Interviewer: A proline on a target loop, surrounded by the binder's aromatic side chains, marks this site. The target is a DNA-binding Lrp family transcriptional regulator, and the binder is a nanobody, numbered sequentially rather than by an antibody scheme.

The target sequence is: MKPIFVQLQCEPGKTYDVADAIYKTELVSELYSTSGEYDLLLKVYLPQEEDIGKFINQNIVNIPGIVRSLTTLTFTAF

The starting nanobody is: QLQLVESGGGLVQAGGSLRLSCTASGRIYTMGWFRQGPGKEREFVASIFGNPGYTYYADSVKGRFTISRDNAKNTLYLQMNSLKSEDTAVYYCAKLRPPSEDWLDDPDGAAAVWGKGTRVTVSS

Folding the sequences together gives this model.
């Protein structure tokens, strides 16, 4: 099963609150704080490939403190 | 420490229905049902995760069983319809780890906390 990656940009001072909310969803295999334009990197496995956008909106992007998100699908693991 | 207690098991005739409950001592979110039949290894039955609740079923129960949860009551349910003698087993509620690469390949390895089990016997 291939992961998807989600990068989150958080409101100033909100990164740990967002990370805690993400952790409590129990949906994310790995969660990292990152440098650069984004503050958090999420590794997510979806057992079904139904509506990925709907899943992300309903479970991730709706968390207070998120400014924007970028979802990266994966195709081949080398 | 999270504790899980199953209930609702019993004796039921083939073709009948039974509803299992699993009450947790804390918040539940990513949960599953497993079963172990006589002389068999424990097998995956159903799981639920995410919002509003994405569900997955073993092929042997798809269309007959429905997993659900009530987050306000910290309770997981398994509605079992059209029961067969092959459904005779001890049924276990489990808290699952977040979905991972091996999750679908090793459902038993995905479980973090197990309940004590409830026995279901389906008679002909």
């Amino acid at each position: 099963m291939k992961p998807i990656f989600v990068q989150l940009q958080c409101e100033p001072g909100k990164t740990y609150d967002v990370a805690d909310a993400i952790y409590k969803t129990e949906l994310v295999s790995e969660l990292y704080s990152t440098s650069g334009e984004y503050d958090l990197l999420l590794k997510v496995y979806l057992p079904q490939e139904e509506d990925i956008g709907k899943f992300i909106n309903q479970n991730i992007v709706n968390i207070p403190g998120i400014v924007r998100s970028l979802t990266t699908l994966t195709f081949t693991a080398f | 420490q999270l504790q899980l207690v199953e209930s609702g098991g019993g004796l039921v005739q083939a073709g009948g229905s039974l509803r299992l409950s699993c009450t947790a001592s804390g918040r539940i979110y990513t949960m599953g049902w497993f079963r172990q039949g006589p002389g068999k290894e424990r097998e995956f039955v159903a799981s639920i995760f995410g919002n509003p609740g994405y569900t997955y079923y073993a092929d042997s129960v798809k269309g007959r069983f429905t997993i659900s949860r009530d987050n306000a009551k910290n309770t997981l349910y398994l509605q079992m319809n059209s029961l067969k003698s092959e459904d005779t087993a001890v049924y276990y509620c489990a808290k699952l780890r977040p979905p991972s690469e091996d999750w679908l390949d090793d459902p038993d390895g995905a479980a973090a906390v197990w309940g004590k089990g409830t026995r279901v016997t389906v008679s002909s």

How do they meet?

Designer: That proline is target P47, and binder F49, Y56 and W103 lie against it. Nearby, binder Y54 rests on target F55, and binder K95 forms a salt bridge with target E26. All the structures and effects on binding here are computed judgments of the interface, not measurements.

Interviewer: What does the first round, P99→L, do?

Designer: It is expected to help, and it becomes the running best. Proline touches target Y45, while leucine reaches both Y45 and M1, so a longer nonpolar side chain may cover this patch better. Elsewhere, binder P52 gains contacts with target Q58 and N59, and binder Y54 hydrogen-bonds to the backbone of target P47.

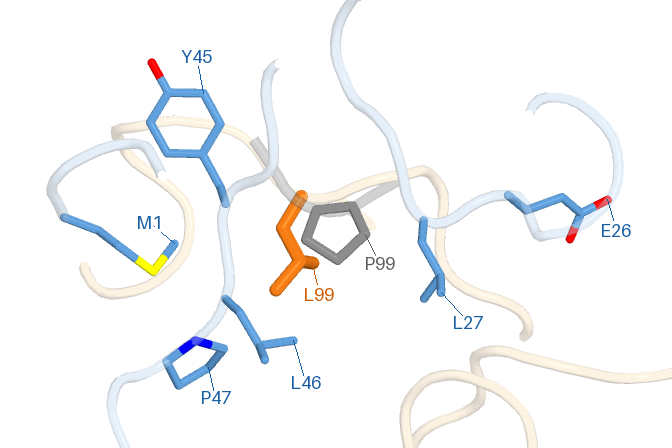
P99→L, with the old side chain gray, the new one orange, and target residues including M1, Y45 and P47 blue. Only one of the repeated predictions is pictured each time, with dashes for its possible hydrogen bonds; a bond that most other predictions lack is treated as absent in the text.

Interviewer: What about W103→Y?

Designer: That swap is expected to hurt, so it is dropped. Tryptophan lies against target M1 and P47, but with tyrosine the binder cannot be placed reliably. There are no new contacts to explain why.

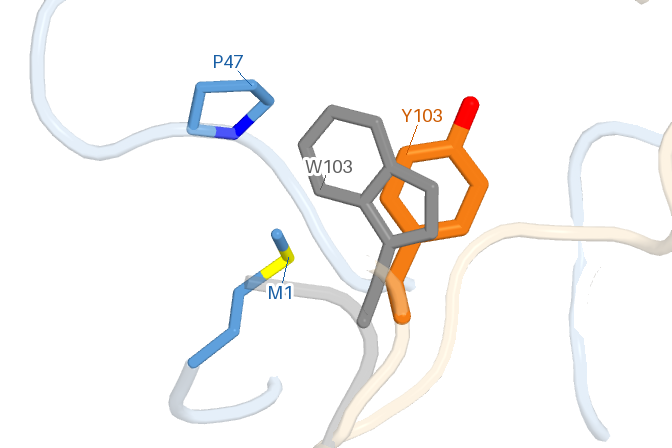
W103→Y beside target M1 and P47.

Interviewer: And F49→I + Y54→L + W103→Y?

Designer: Together they are expected to help, and all are carried forward. Binder I49 keeps target P47 but gives up L46. Binder L54 trades tyrosine's contacts around target L46 to I52 for the helix residue K54, while keeping F55. Binder Y103 covers target M1 and P47, and new hydrogen bonds join binder G53 to target Q58 and binder Y56 to target D51. The smaller side chains may let the binder settle differently, accommodating a tyrosine that fares poorly alone, but no single swap can take the credit.

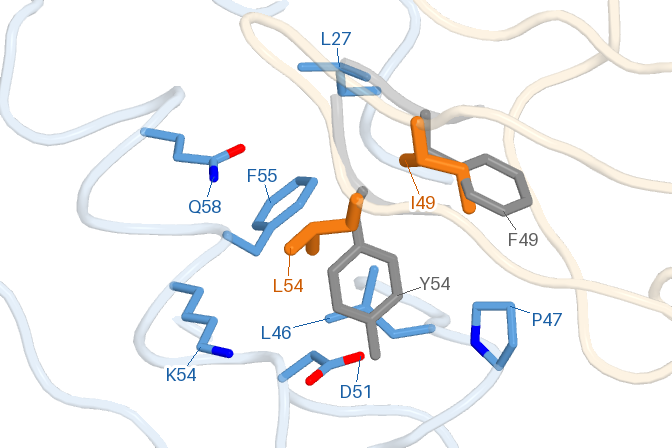
Y54→L and F49→I among target P47, K54 and F55.

Interviewer: What happens with D108→V?

Designer: It is expected to help greatly and joins the running best. Neither aspartate nor valine touches the target steadily. Binder L104 gains target M1, while binder L99 loses target Y45. The swap removes a negative charge, but the contacts don't explain so large a gain.

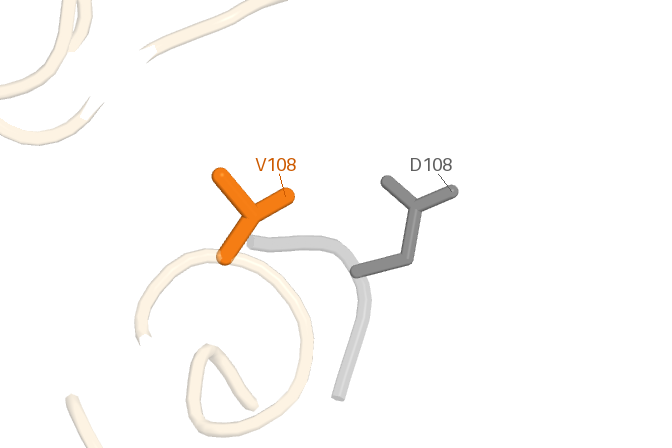
D108→V, with the old binder laid onto the new pose and no target residue near enough to draw.

Interviewer: How does G53→F fare?

Designer: It is expected to hurt badly. Glycine's backbone hydrogen-bonds to Q58 on the target helix, whereas phenylalanine finds no lasting contact, and binder Y29, L54 and Y56 each lose some packing. Glycine may allow a backbone shape that a side chain disfavors, and it stays.

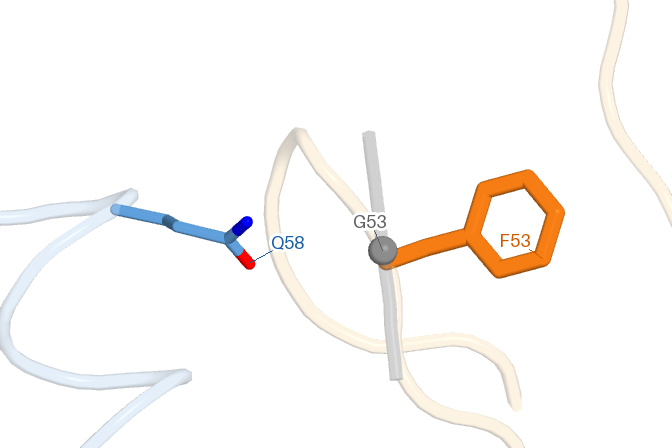
G53→F near target Q58.

Interviewer: What about M31→A?

Designer: This is also expected to hurt a great deal, so methionine remains. Neither residue has a steady target contact, yet binder G53 loses its bond to target Q58, and binder L54 moves from target K54 toward L46 and Q48. Methionine may support the binding loops from within the nanobody.

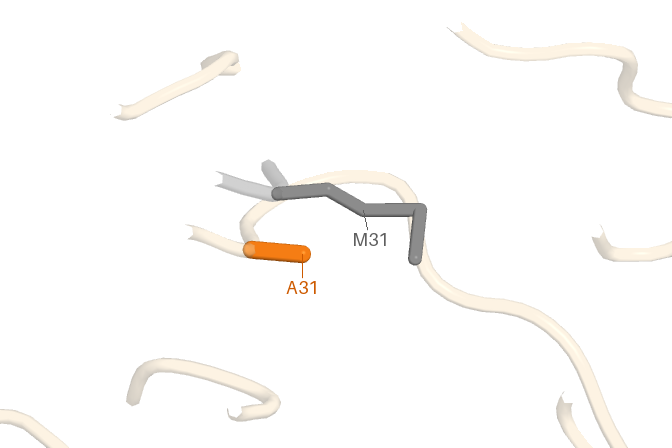
M31→A, with no target residue within drawing range.

Interviewer: And G50→E?

Designer: Glutamate there is expected to hurt severely and is discarded. Glycine only grazes target L27 and N59. Glutamate presses against N59, but binder N51 loses its backbone bond to that residue, and binder I49 and P52 lose target P47 and Q58, respectively. There seems to be little room here.

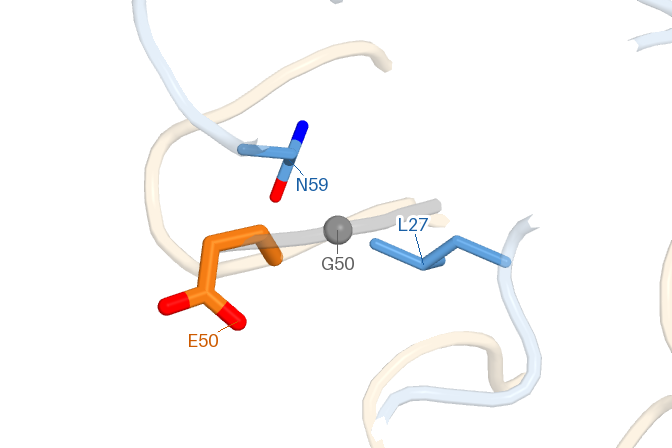
G50→E beside target L27 and N59.

Interviewer: What does G50→S do at the same position?

Designer: It too is expected to hurt severely. Serine hydrogen-bonds to target N59, but binder Y29 leaves target L27 and binder G53 loses target Q58. Since a small neutral side chain also fares badly, crowding or backbone shape is a likelier cause than charge. Glycine stays.

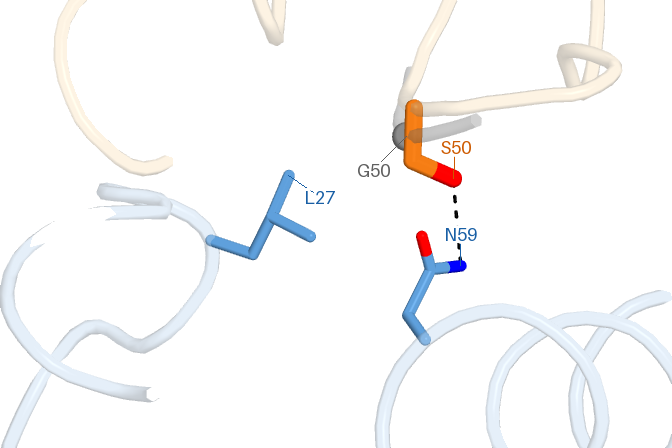
G50→S beside target L27 and N59.

Interviewer: How about L99→W?

Designer: The swap is expected to hurt substantially, so leucine is kept. In the running best, leucine touches target P47, while tryptophan spreads over M1, Y45, L46 and P47. Meanwhile binder Y29, I49 and G53 lose their holds on target L27, P47 and Q58. The big ring seems to gain local contact at its neighbors' expense.

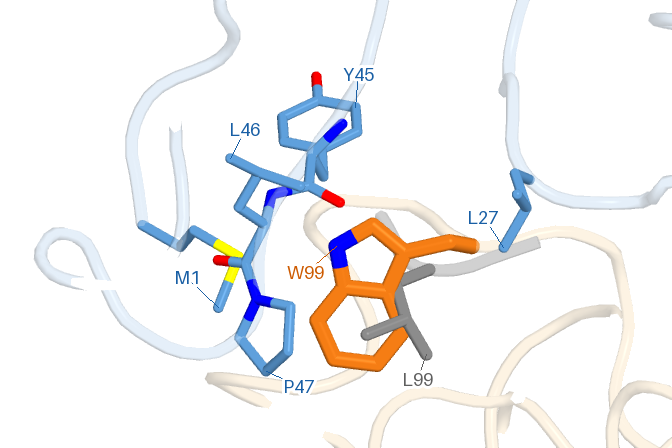
L99→W among target M1, Y45, L46 and P47.

Interviewer: And Y29→W?

Designer: It is expected to make little difference, and the running best keeps tyrosine. Both rings rest on target T25 and L27, which suggests that either aromatic face serves this patch.

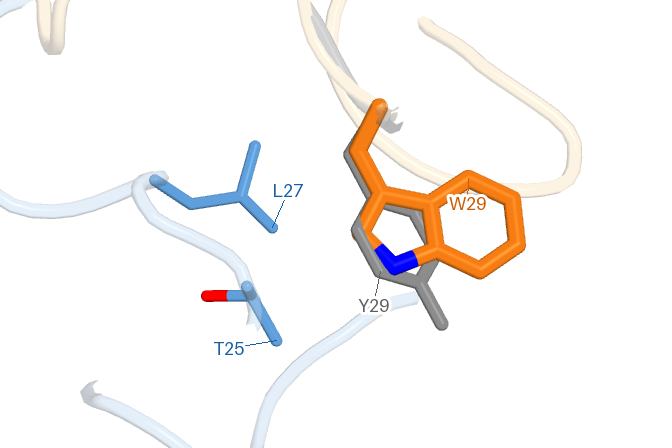
Y29→W against target T25 and L27.

Interviewer: What comes of Y56→F?

Designer: It is expected to hurt sharply. Phenylalanine still touches target P47 and Q48, but without the hydroxyl it loses the hydrogen bond and packing with target D51. The bond from binder G53 to target Q58 goes too. Tyrosine probably anchors this region by donating a hydrogen bond to the aspartate, and it is retained.

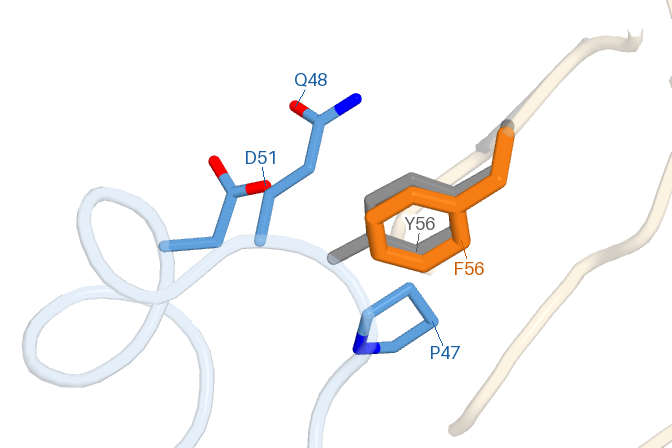
Y56→F with target P47, Q48 and D51.

Interviewer: What about P52→A?

Designer: Alanine is expected to hurt a lot and is not adopted. Proline sits against target Q58, whereas alanine meets target L27 in a shifted pose. Binder Y29 and T30 engage target E26, but Y29 leaves target T25 and L27, and binder I49 leaves target P47. Proline's rigidity may keep this loop in register.

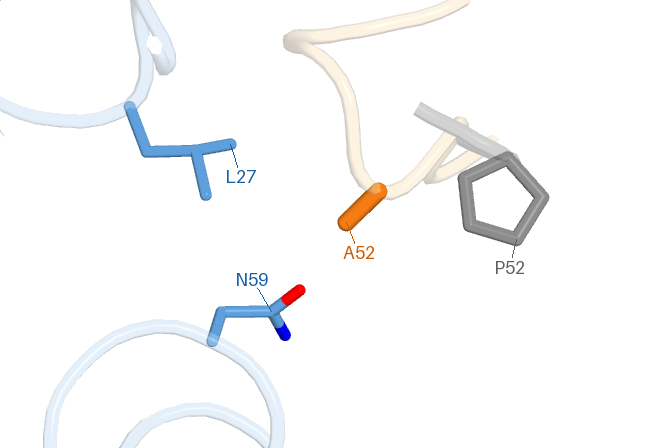
P52→A near target L27 and N59, with the old binder laid onto the new pose.

Interviewer: How does the round with Y56→S + P98→L + L99→Y go?

Designer: The set is expected to hurt greatly and is left behind. Beforehand, binder Y56 bonds to target D51, binder P98 touches target E26, and binder L99 touches target P47. Afterward no dependable pose emerges. Losing the tyrosine at 56 is a plausible cause, given the phenylalanine result, but these swaps can't be separated.

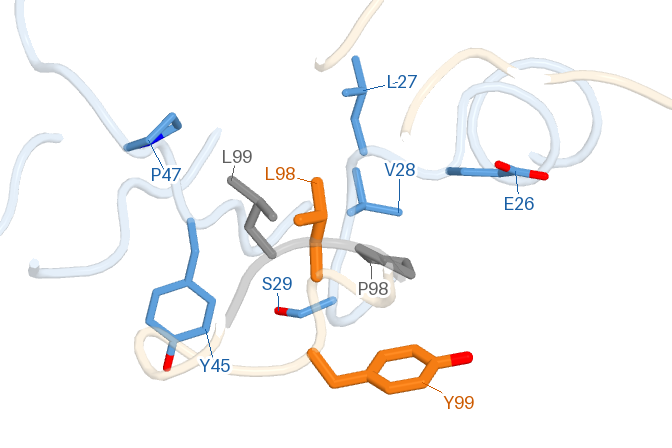
P98→L and L99→Y near target E26, Y45 and P47.

Interviewer: And Y29→N + G53→A + L104→H?

Designer: These are expected to hurt heavily, so none is kept. Binder N29 only brushes target K24, T25 and E26, where tyrosine lay on T25 and L27. Binder A53 lacks glycine's bond to target Q58. Binder H104 keeps leucine's contacts with target M1 and P47, though binder Y103 loses P47. New contacts from binder R27 and P98 apparently don't compensate, and the blame can't be assigned to one swap.

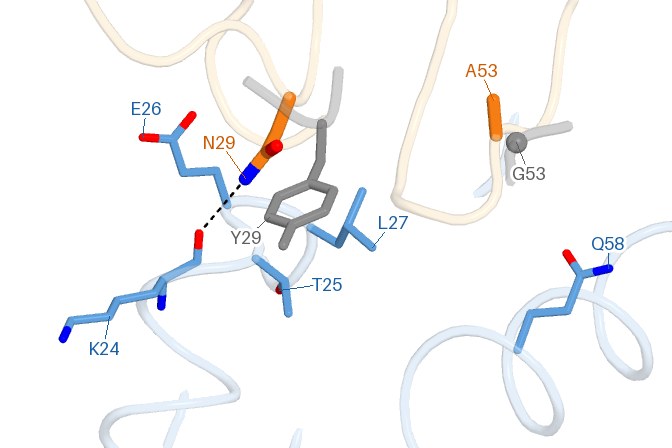
Y29→N and G53→A with target K24, T25, E26, L27 and Q58.

Interviewer: What about N51→K + S100→G + L104→G?

Designer: That combination is expected to hurt badly, and the running best stands. Binder N51 bonds through its backbone to target N59, binder S100 skims target M1 and Y45, and binder L104 covers target M1 and P47. The variant's placement is too uncertain to read. The glycines could loosen the loop and lysine could fit poorly by the helix, but both are guesses.

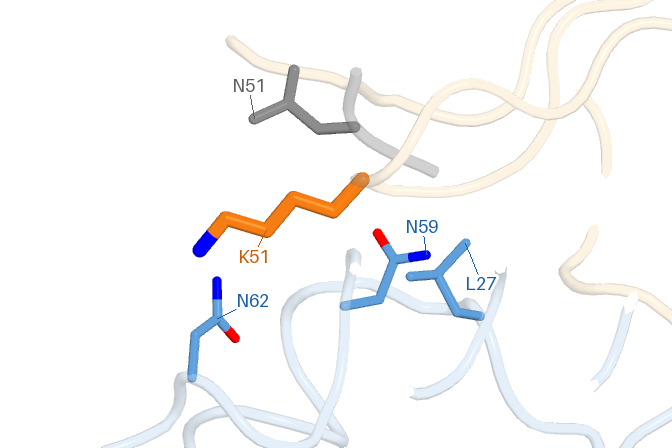
N51→K near target L27, N59 and N62, with the variant laid onto the earlier design's pose.

Interviewer: What does T30→V do?

Designer: It is expected neither to help nor to hurt, so threonine stays. Threonine lies at the fringe of target E26 and L27. The similarly sized valine settles against L27, with no evident benefit.

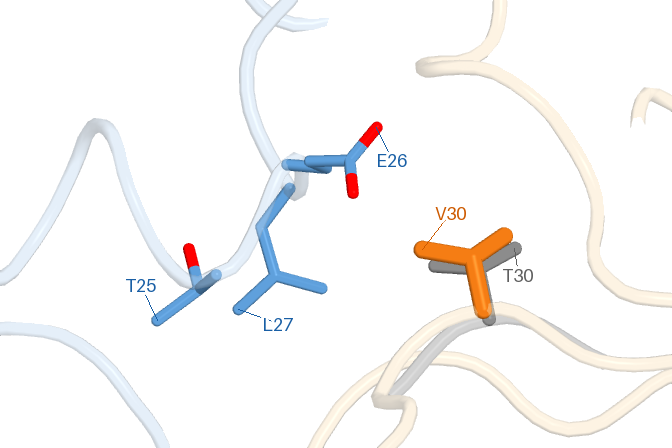
T30→V beside target T25, E26 and L27.

Interviewer: And E101→A?

Designer: Essentially no change is expected, and glutamate remains. Both residues touch target Y45 and form a backbone-to-backbone hydrogen bond with target M1, so the acidic group appears dispensable.

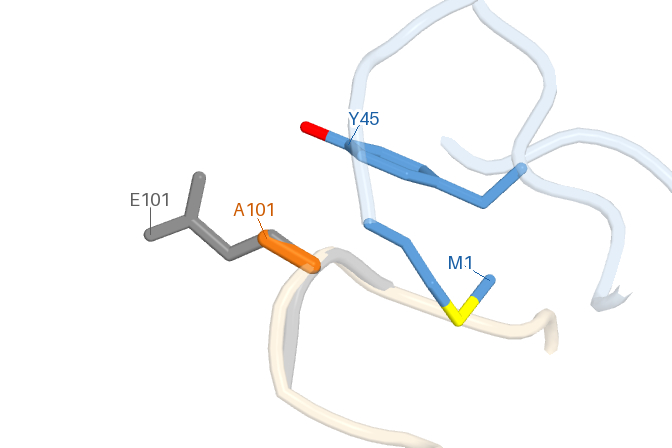
E101→A with target M1 and Y45.

Interviewer: Which design comes out best overall?

Designer: The one carrying F49→I + Y54→L + P99→L + W103→Y + D108→V, which is predicted to bind far better than the start.

Its sequence is: QLQLVESGGGLVQAGGSLRLSCTASGRIYTMGWFRQGPGKEREFVASIIGNPGLTYYADSVKGRFTISRDNAKNTLYLQMNSLKSEDTAVYYCAKLRPLSEDYLDDPVGAAAVWGKGTRVTVSS

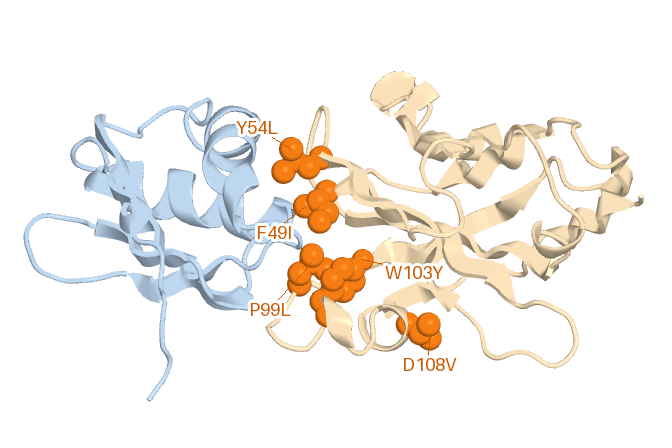
The final complex, with the target pale blue, the binder pale orange, and side chains that differ from the start as orange spheres.

Interviewer: So what does this target want from a binder?

Designer: The predictions favor nonpolar cover around target P47, supplied by binder I49, L99, Y103 and L104, with the last two also reaching target M1. Along the target helix, they favor binder L54 against K54 and F55, and a tyrosine at binder 56 whose hydroxyl reaches target D51. The binder's G50, N51, P52 and G53 form a compact turn, with backbone bonds to target Q58 and N59. An aromatic ring at binder 29 covers target T25 and L27, while binder K95 and P98 meet target E26.

Away from the contacts, the predictions prefer valine to aspartate at binder 108 and methionine to alanine at 31, and they tolerate valine at 30 and alanine at 101. They disfavor side chains at binder 50 or 53, alanine in place of proline at 52, tryptophan at 99, and removing the hydroxyl at 56. An added contact here is a poor trade when it disturbs the turn against the target helix.